# Tuning a minibinder against a SpoIIAA-like protein

The target is a SpoIIAA-like protein from Tropicimonas, or possibly one domain of it. Its binding site has two main parts: a loop running into a helix, rich in aspartate and leucine, and a second helix mixing charged, aromatic and aliphatic side chains.

Target sequence: MPCPFRIHEDLHLLRVRYEGNVTLEEHRALETNIIAEPAFRVDLMRLSDCSRLTETDLGLTDFMPFLDRLQARVAGVEGRIRWAILAPSDLSYGMAHMWRSLLESSPTFDVRIFSDVEELLEFLDLDRPGMAEMLELDHGPTSA

The starting binder, 63 residues long: MSKERRRKLIAELWDEAIEQAKEELKLLKSSGLSDEAVKIKIKKLKQEQKESFAEIFRKLRRQ

Predicted starting complex, target first:
């Protein structure tokens, strides 16, 4: 299963959902497909939904080349880009923490990790009625 | 253990592993080793990191 994504131009938002076990090949394809989208802009806010991530196959050495390309792409951006990571499980939190640690040297990204959807939406200025459902963040068995 | 304490423990364990991996990568980049030797060491580092993550999660599941 690939990592589904959508660019919400009206929200200035790139949303990615990571499911199951994400391989290096799948992540590279995801990056290529996102950049090829006509609506892609380097300064999009980012939402990484890791709530369905069940295994980790990626580590520091897999992320470093991606980080290099990402930093080059945003080198000219003024201001900060908000990046919200939904990581409610221990696994997803560990992966999200690693990603945030790699980005600490970059002044461009404001990366924050959430287990609560409403707090995530507040950070992105998207805390409106129905937004969790529209962004497919209403994770089934867990109440708010 | 509370969810907050659990997240803090996870972060501390990951910080140790991440910093060790960062230092190893930094030394490897400045090592003067051949491209082939560098590839072998990076593959080993990746496997060690994967094993460390798996061990941490096993310990957390037992609680």
């Amino acid at each position: 299963m690939p990592c589904p994504f959508r660019i919400h131009e009206d929200l200035h938002l790139l949303r990615v959902r990571y499911e199951g076990n994400v391989t290096l090949e799948e992540h590279r394809a995801l990056e290529t497909n996102i950049i090829a989208e006509p609506a892609f802009r380097v300064d999009l806010m980012r939402l990484s939904d890791c709530s369905r991530l069940t295994e980790t196959d990626l580590g520091l050495t897999d992320f470093m080349p991606f980080l290099d390309r990402l930093q080059a792409r945003v080198a000219g951006v003024e201001g900060r880009i908000r990046w919200a990571i939904l990581a409610p499980s221990d696994l997803s939190y560990g992966m999200a923490h690693m990603w945030r640690s790699l980005l600490e040297s970059s002044p461009t990204f404001d990366v924050r990790i959430f287990s609560d959807v409403e707090e995530l939406l507040e950070f992105l200025d998207l805390d409106r009625p129905g937004m969790a459902e529209m962004l497919e963040l209403d994770h089934g068995p867990t109440s708010a | 253990m509370s969810k907050e304490r659990r997240r803090k423990l996870i972060a501390e364990l990951w910080d140790e592993a991440i910093e060790q991996a960062k230092e190893e990568l930094k030394l490897l980049k400045s090592s003067g080793l051949s491209d082939e030797a560098v590839k072998i060491k990076i593959k080993k580092l990746k496997q060690e990191q994967k094993e460390s993550f798996a061990e941490i999660f096993r310990k957390l599941r037992r609680q």

Binder helix 1 lies mainly along target D90 to M98 and reaches L60 at its far end. Helix 2 passes target D57 to D62 and returns to D90 and L91.

Every structure and binding outcome here is a computer prediction, not an assay result. Each variant is built on and compared with the template, the best design so far. Its mutations carry forward only if it becomes the new template.

## 1. K46V

Binder K46, in helix 2, packs against target D62 and forms a salt bridge with it. For predicted binding, is the K46V variant an upgrade or a downgrade?

Result: A downgrade. Short, uncharged valine only grazes target T61 and D62. Helix 1 gains some packing, but binder I42 and Q49 lose their hold on target T61 and L60. The salt bridge probably helps seat helix 2.

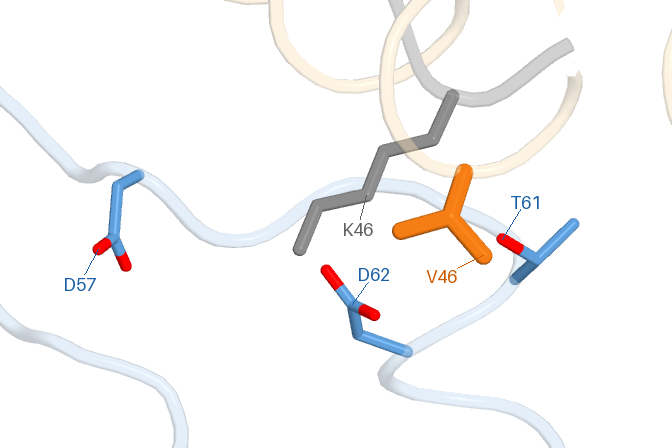
K46V near target D57, T61 and D62, with the old side chain gray, the new one orange and target residues blue. Dashes in these pictures mark polar contacts in a single prediction; a bond that most other predictions lack is treated as absent in the text.

## 2. Q49S

Binder Q49, in helix 2, packs against target L60 and hydrogen-bonds to its backbone. What's the predicted binding verdict on Q49S?

Result: Unfavorable: weaker binding. The complex cannot be modelled reliably, so serine's contacts are unknown. Losing glutamine's bulk may matter in this setting.

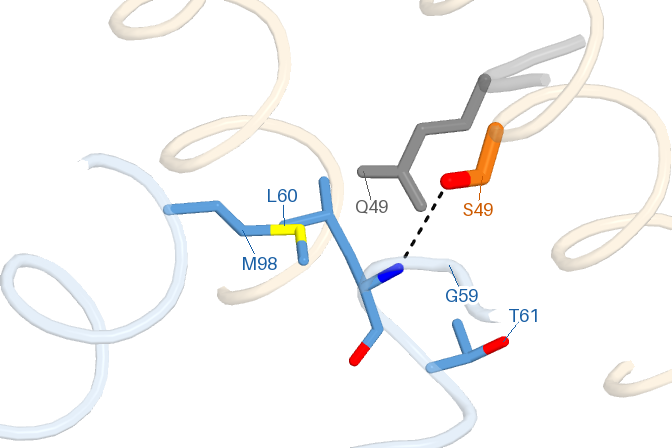
Q49S near target G59, L60, T61 and M98.

## 3. R6Y/L25F

In helix 1, R6 forms a salt bridge with target D90, and L25 rests on target L60 and T61. Say we engineered R6Y/L25F into the binder. Predicted gain, loss, or no real change in binding?

Result: A large loss, with no dependable binding arrangement. Tyrosine cannot supply arginine's charge, and phenylalanine may crowd the target. Either could be responsible.

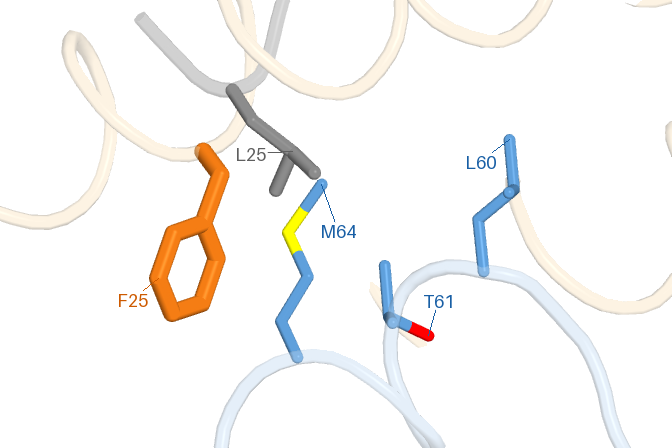
L25F near target L60, T61 and M64.

## 4. I10S/K22L/L25V/Q49W

Binder I10 packs against target D90 and Y93, while K22 skims L60, S101 and L102. Binder L25 and Q49 both meet target L60. How would you describe the expected impact of I10S/K22L/L25V/Q49W on binding?

Result: Strongly negative, most likely. The binder's placement becomes uncertain. Serine and valine remove nonpolar surface, and tryptophan may be too large beside the loop, but their effects cannot be separated.

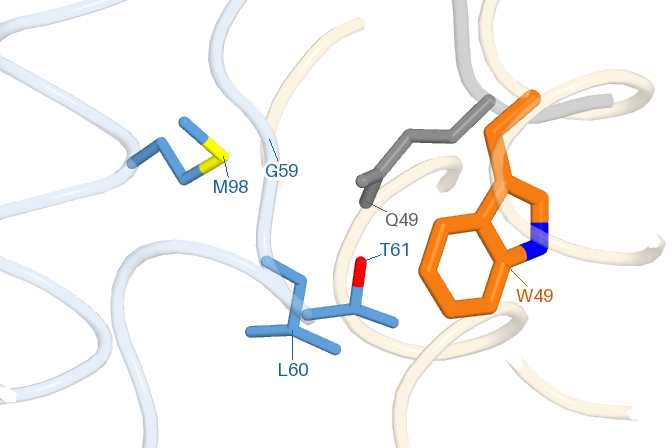
Q49W, laid onto the template's pose, near target G59, L60, T61 and M98.

## 5. A11E

Binder A11, in helix 1, touches only target H97. For predicted binding, is the A11E variant an upgrade or a downgrade?

Result: An upgrade, and the new template. Glutamate packs against target Y93 and H97, hydrogen-bonds to Y93 and forms a salt bridge with R100. Its length and negative charge likely engage polar groups beyond alanine's reach.

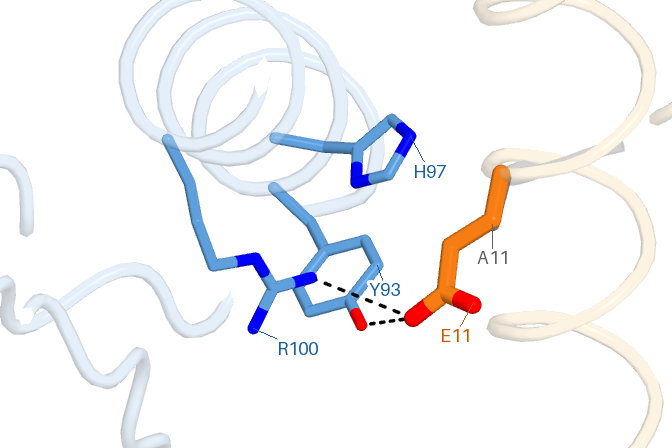
A11E near target Y93, H97 and R100.

## 6. R6K/I10P/F53L/F57M

Binder R6 and I10 both meet target D90. In helix 2, F53 brushes target M98, and F57 lies against D90 and L91. What's the predicted binding verdict on R6K/I10P/F53L/F57M?

Result: Unfavorable: much weaker binding, with no trustworthy model of the complex. Lysine preserves the charge, but proline cannot donate a backbone hydrogen bond and may disrupt helix 1. Losing two aromatic rings could also contribute.

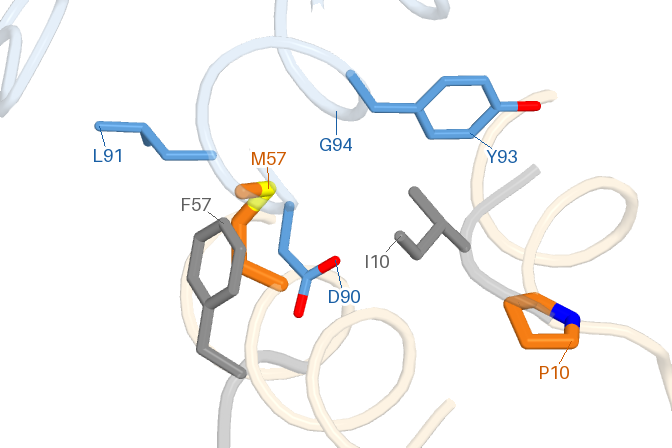
F57M and I10P near target D90, L91, Y93 and G94.

## 7. K22P/L25F/L45R/F53L

Binder L25 packs against target L60, and L45, in helix 2, against T61. Binder K22 and F53 make only glancing contact. Say we engineered K22P/L25F/L45R/F53L into the binder. Predicted gain, loss, or no real change?

Result: A large loss, and the binder finds no convincing position. Plausible causes include a proline within helix 1 and a charge where leucine covered target T61.

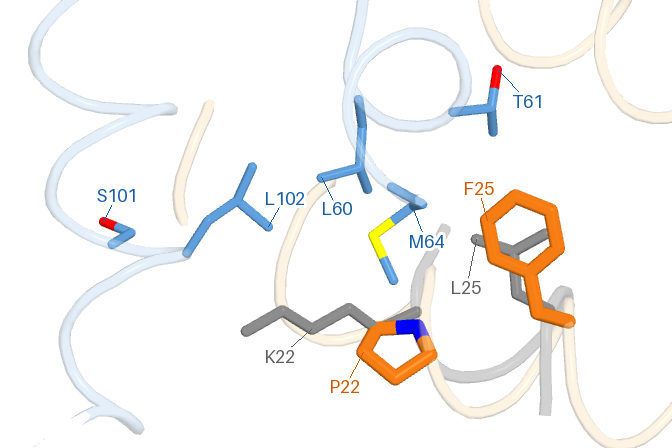
L25F and K22P near target L60, T61, M64, S101 and L102.

## 8. K22L/F53V

Binder K22 sits at the edge of target L60, S101 and L102, and F53 only just reaches M98. How would you describe the expected impact of K22L/F53V on binding?

Result: Positive, most likely, so this becomes the template. L22 packs against target L60, while V53 makes no lasting contact. Leucine plausibly suits this greasy patch better than lysine, though neither mutation is tested alone.

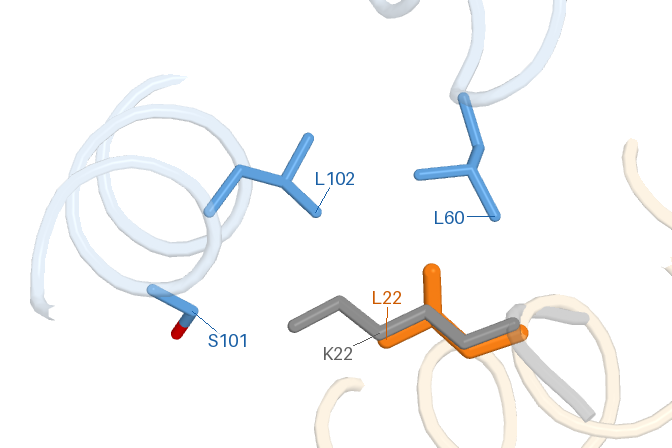
K22L near target L60, S101 and L102.

## 9. R7K/E11R/L22M/K46E

Binder R7 packs against target Y93 and hydrogen-bonds to the A87 backbone. Binder E11 pairs with target R100, L22 touches L60, and K46 pairs with D62. For predicted binding, is R7K/E11R/L22M/K46E an upgrade or a downgrade?

Result: A steep downgrade. R11 still holds target Y93, but both salt bridges vanish and E46 loses touch with the target. K7 and M22 make only faint contact, although binder L25 gains target M64. Putting like charges opposite R100 and D62 is a likely cause.

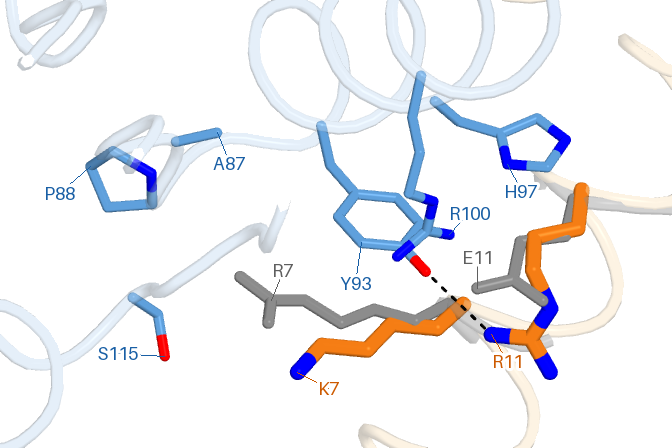
E11R and R7K near target A87, P88, Y93, H97, R100 and S115.

## 10. R6M/E11D

Binder R6 and E11 form salt bridges with target D90 and R100, respectively. What's the predicted binding verdict on R6M/E11D?

Result: Unfavorable: much weaker binding, with the arrangement unresolved. Methionine is uncharged, and aspartate is one carbon shorter than glutamate, so both bridges may fail together.

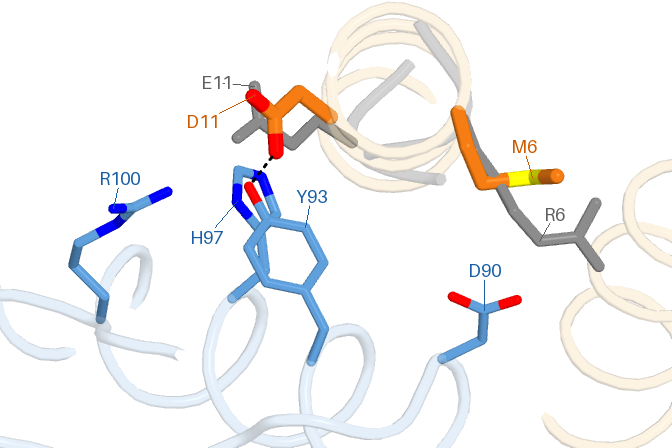
E11D and R6M near target D90, Y93, H97 and R100.

## 11. Q49S

In the current template, binder Q49 only brushes target G59, L60 and T61. Say we engineered Q49S into this version. Predicted gain, loss, or no real change in binding?

Result: A large loss. Yet serine packs against target L60 and hydrogen-bonds to its backbone. These contacts do not explain the drop, and they show that an added hydrogen bond is no guarantee of improvement.

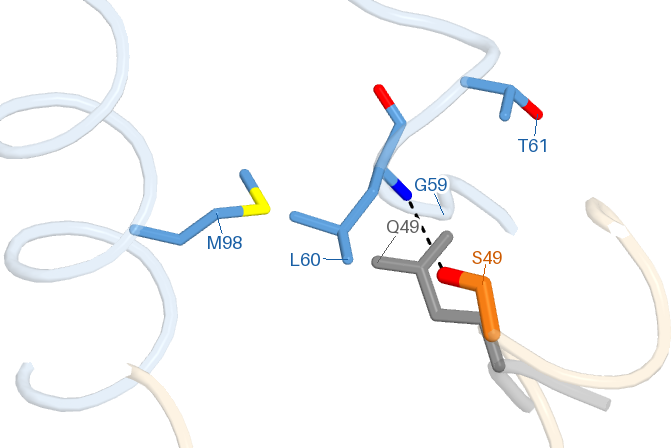
Q49S near target G59, L60, T61 and M98.

## 12. K26Q/I40A/K41R/Q49G

Binder K26, in helix 1, and I40 and K41, in helix 2, have no stable target contacts, while Q49 has only light ones. How would you describe the expected impact of K26Q/I40A/K41R/Q49G on binding?

Result: Negative, most likely. None of the new residues holds the target. Binder F-helix neighbors L45 and K46 lose packing on target T61 and D62, and I10 on Y93, though W14 gains H97. Flexible glycine may loosen helix 2.

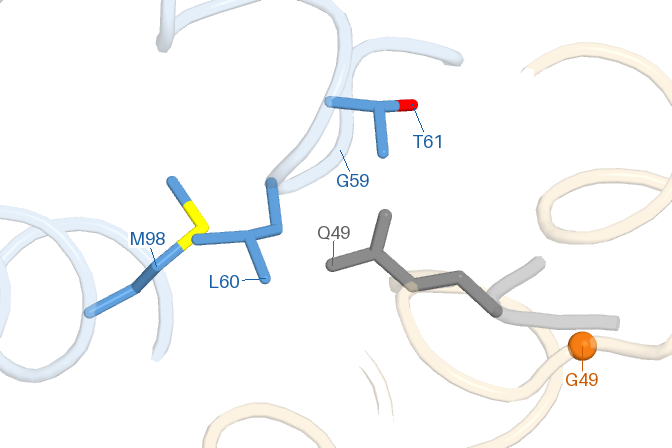
Q49G near target G59, L60, T61 and M98.

## 13. L27E

Binder L27, in helix 1, makes no consistent contact with the target. For predicted binding, is the L27E variant an upgrade or a downgrade?

Result: Neither; a sideways move, and the template stays. Glutamate also remains clear of the target, which probably explains why the new charge is tolerated.

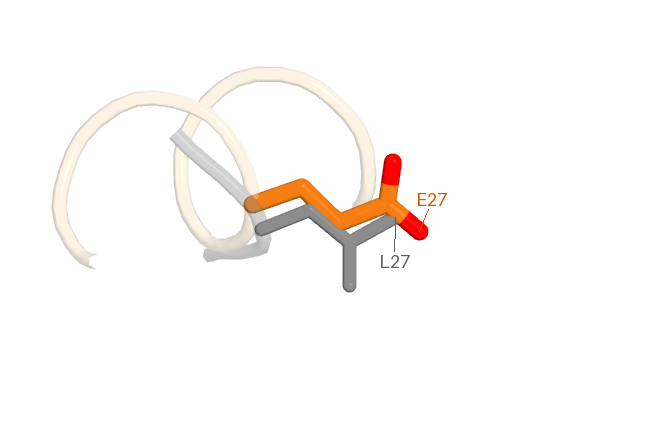
L27E, with no target residue close enough to be drawn.

## 14. R6Q/R7W/I10Y/K50H

Binder R6, R7 and I10 together engage target A87, D90 and Y93. K50, in helix 2, now only skirts target D57. What's the predicted binding verdict on R6Q/R7W/I10Y/K50H?

Result: Unfavorable: much weaker binding, and no credible complex emerges. Glutamine cannot form the D90 salt bridge, and two large rings may not fit beside target Y93.

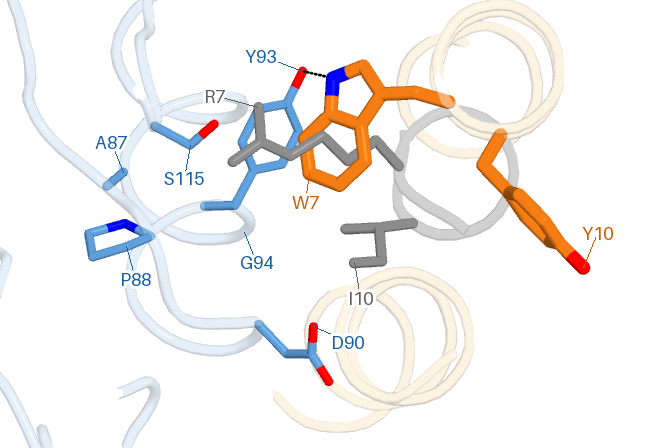
R7W and I10Y near target A87, P88, D90, Y93, G94 and S115.

## 15. R6Q/R7Q/I10A/E11I

Binder R6, R7, I10 and E11 cover target D90 and Y93, with salt bridges at either end of the group. Say we engineered R6Q/R7Q/I10A/E11I into the binder. Predicted gain, loss, or no real change?

Result: A large loss, leaving the binder's position in doubt. The charges for both bridges are gone, and alanine offers less packing surface. The combination probably strips away a main anchor.

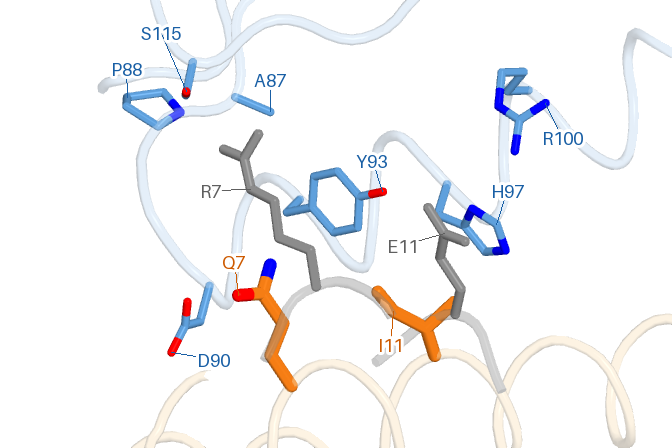
E11I and R7Q near target A87, P88, D90, Y93, H97, R100 and S115.

## 16. W14F/L27E/I40E/E48R

Binder W14, in helix 1, lies on target G94, M95 and M98. Binder L27, I40 and E48 are off the interface. How would you describe the expected impact of W14F/L27E/I40E/E48R on binding?

Result: Negligible, most likely, so the template stays. F14 keeps only target G94, and the other three remain unengaged. Glycine's missing side chain leaves a flat spot that apparently accepts either ring.

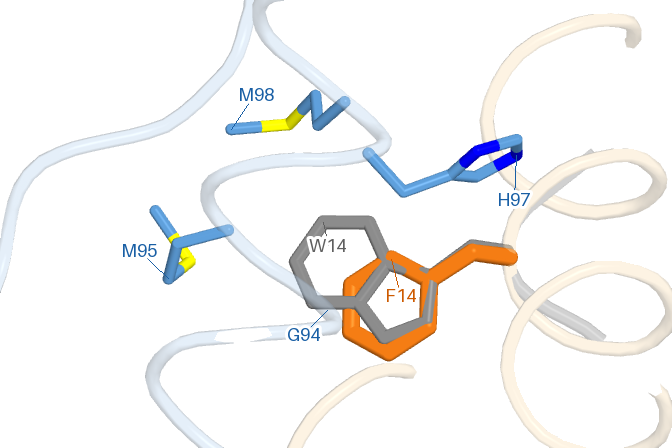
W14F near target G94, M95, H97 and M98.

## 17. I18L/L25W/Q49A/F57L

Binder I18, in helix 1, packs against target M98, and F57 against D90 and L91. Binder L25 and Q49 lightly touch the region around target L60. For predicted binding, is I18L/L25W/Q49A/F57L an upgrade or a downgrade?

Result: A steep downgrade, despite added packing. L18 also reaches target L60, W25 meets T61, M64 and P65, and the binder's own L60 touches target D90. L57 keeps its partners, while A49 has none. The contacts leave this result unexplained.

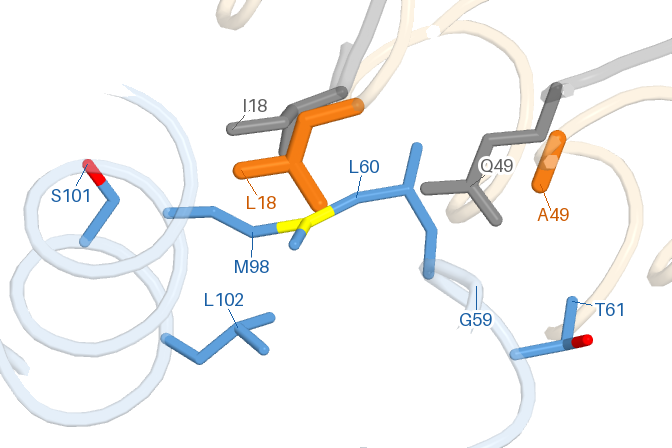
I18L and Q49A near target G59, L60, T61, M98, S101 and L102.

## 18. W14F/I42Y/Q49S/K50R

Binder W14 covers target G94, M95 and M98, and I42, in helix 2, rests on T61. Binder Q49 and K50 only graze the stretch from target D57 to T61. What's the predicted binding verdict on W14F/I42Y/Q49S/K50R?

Result: Favorable: much stronger binding, making this the template. F14 packs against target G94 and M98, and Y42 against T61. S49 sits on target G59 and hydrogen-bonds to the T61 backbone, while R50 packs against L58 and D62 and forms a salt bridge with D62.

The neighbors rearrange too. Binder K46 shifts from target D62 to T61, which L45 releases. Binder L22 moves from target L60 to M64, and I18 picks up L60.

Q49S alone lowers predicted binding on two earlier templates, so its value seems to depend on its surroundings. Perhaps small serine lets the loop approach once arginine holds D62, but no single mutation can take the credit.

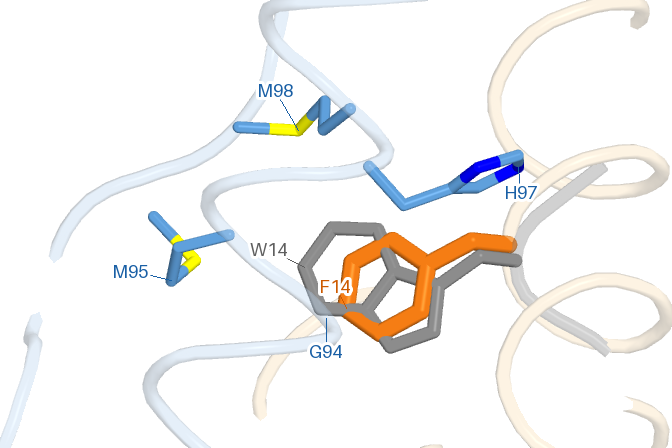
W14F near target G94, M95, H97 and M98.

## What the target wants from a binder

Variant 18 is the best design overall. It carries A11E/W14F/K22L/I42Y/Q49S/K50R/F53V, has a confidently modelled interface, and is predicted to bind far better than the starting design.

Final sequence: MSKERRRKLIEELFDEAIEQALEELKLLKSSGLSDEAVKIKYKKLKQESRESVAEIFRKLRRQ

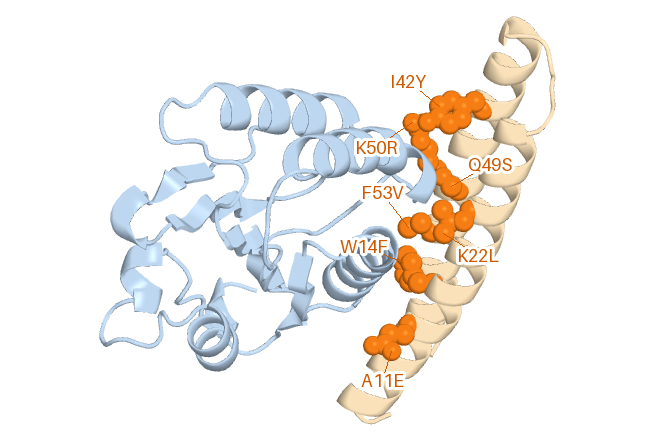
The whole final complex, with the target pale blue, the binder pale orange and side chains that differ from the start as orange spheres.

Along target D90 to R100, the predictions favor matched charges flanking nonpolar packing. Binder R6 pairs with target D90, and E11 with R100; A11E is the only improvement traced to a single mutation. Between them, binder R7 and I10 cover target Y93. Binder K3 and D15 add hydrogen bonds to target S115 and H97.

In the middle, they favor an aromatic ring at binder position 14 over target G94, and aliphatic side chains at 18, 22 and 25 against target M98, L60 and M64. Binder F57 covers target L91.

Along target L58 to D62, they favor a long, positive side chain facing D62, first K46 and finally R50. Y42, S49 and R50 are best treated as a set, with K46 retained beside target T61.

The predictions argue against reversing the paired charges, placing proline or glycine within the helices, and shrinking position 49 on its own. Every variant that replaces R6, I10 or L25 also fares much worse, though always alongside other mutations. Positions away from the interface, such as binder 27, appear free to vary.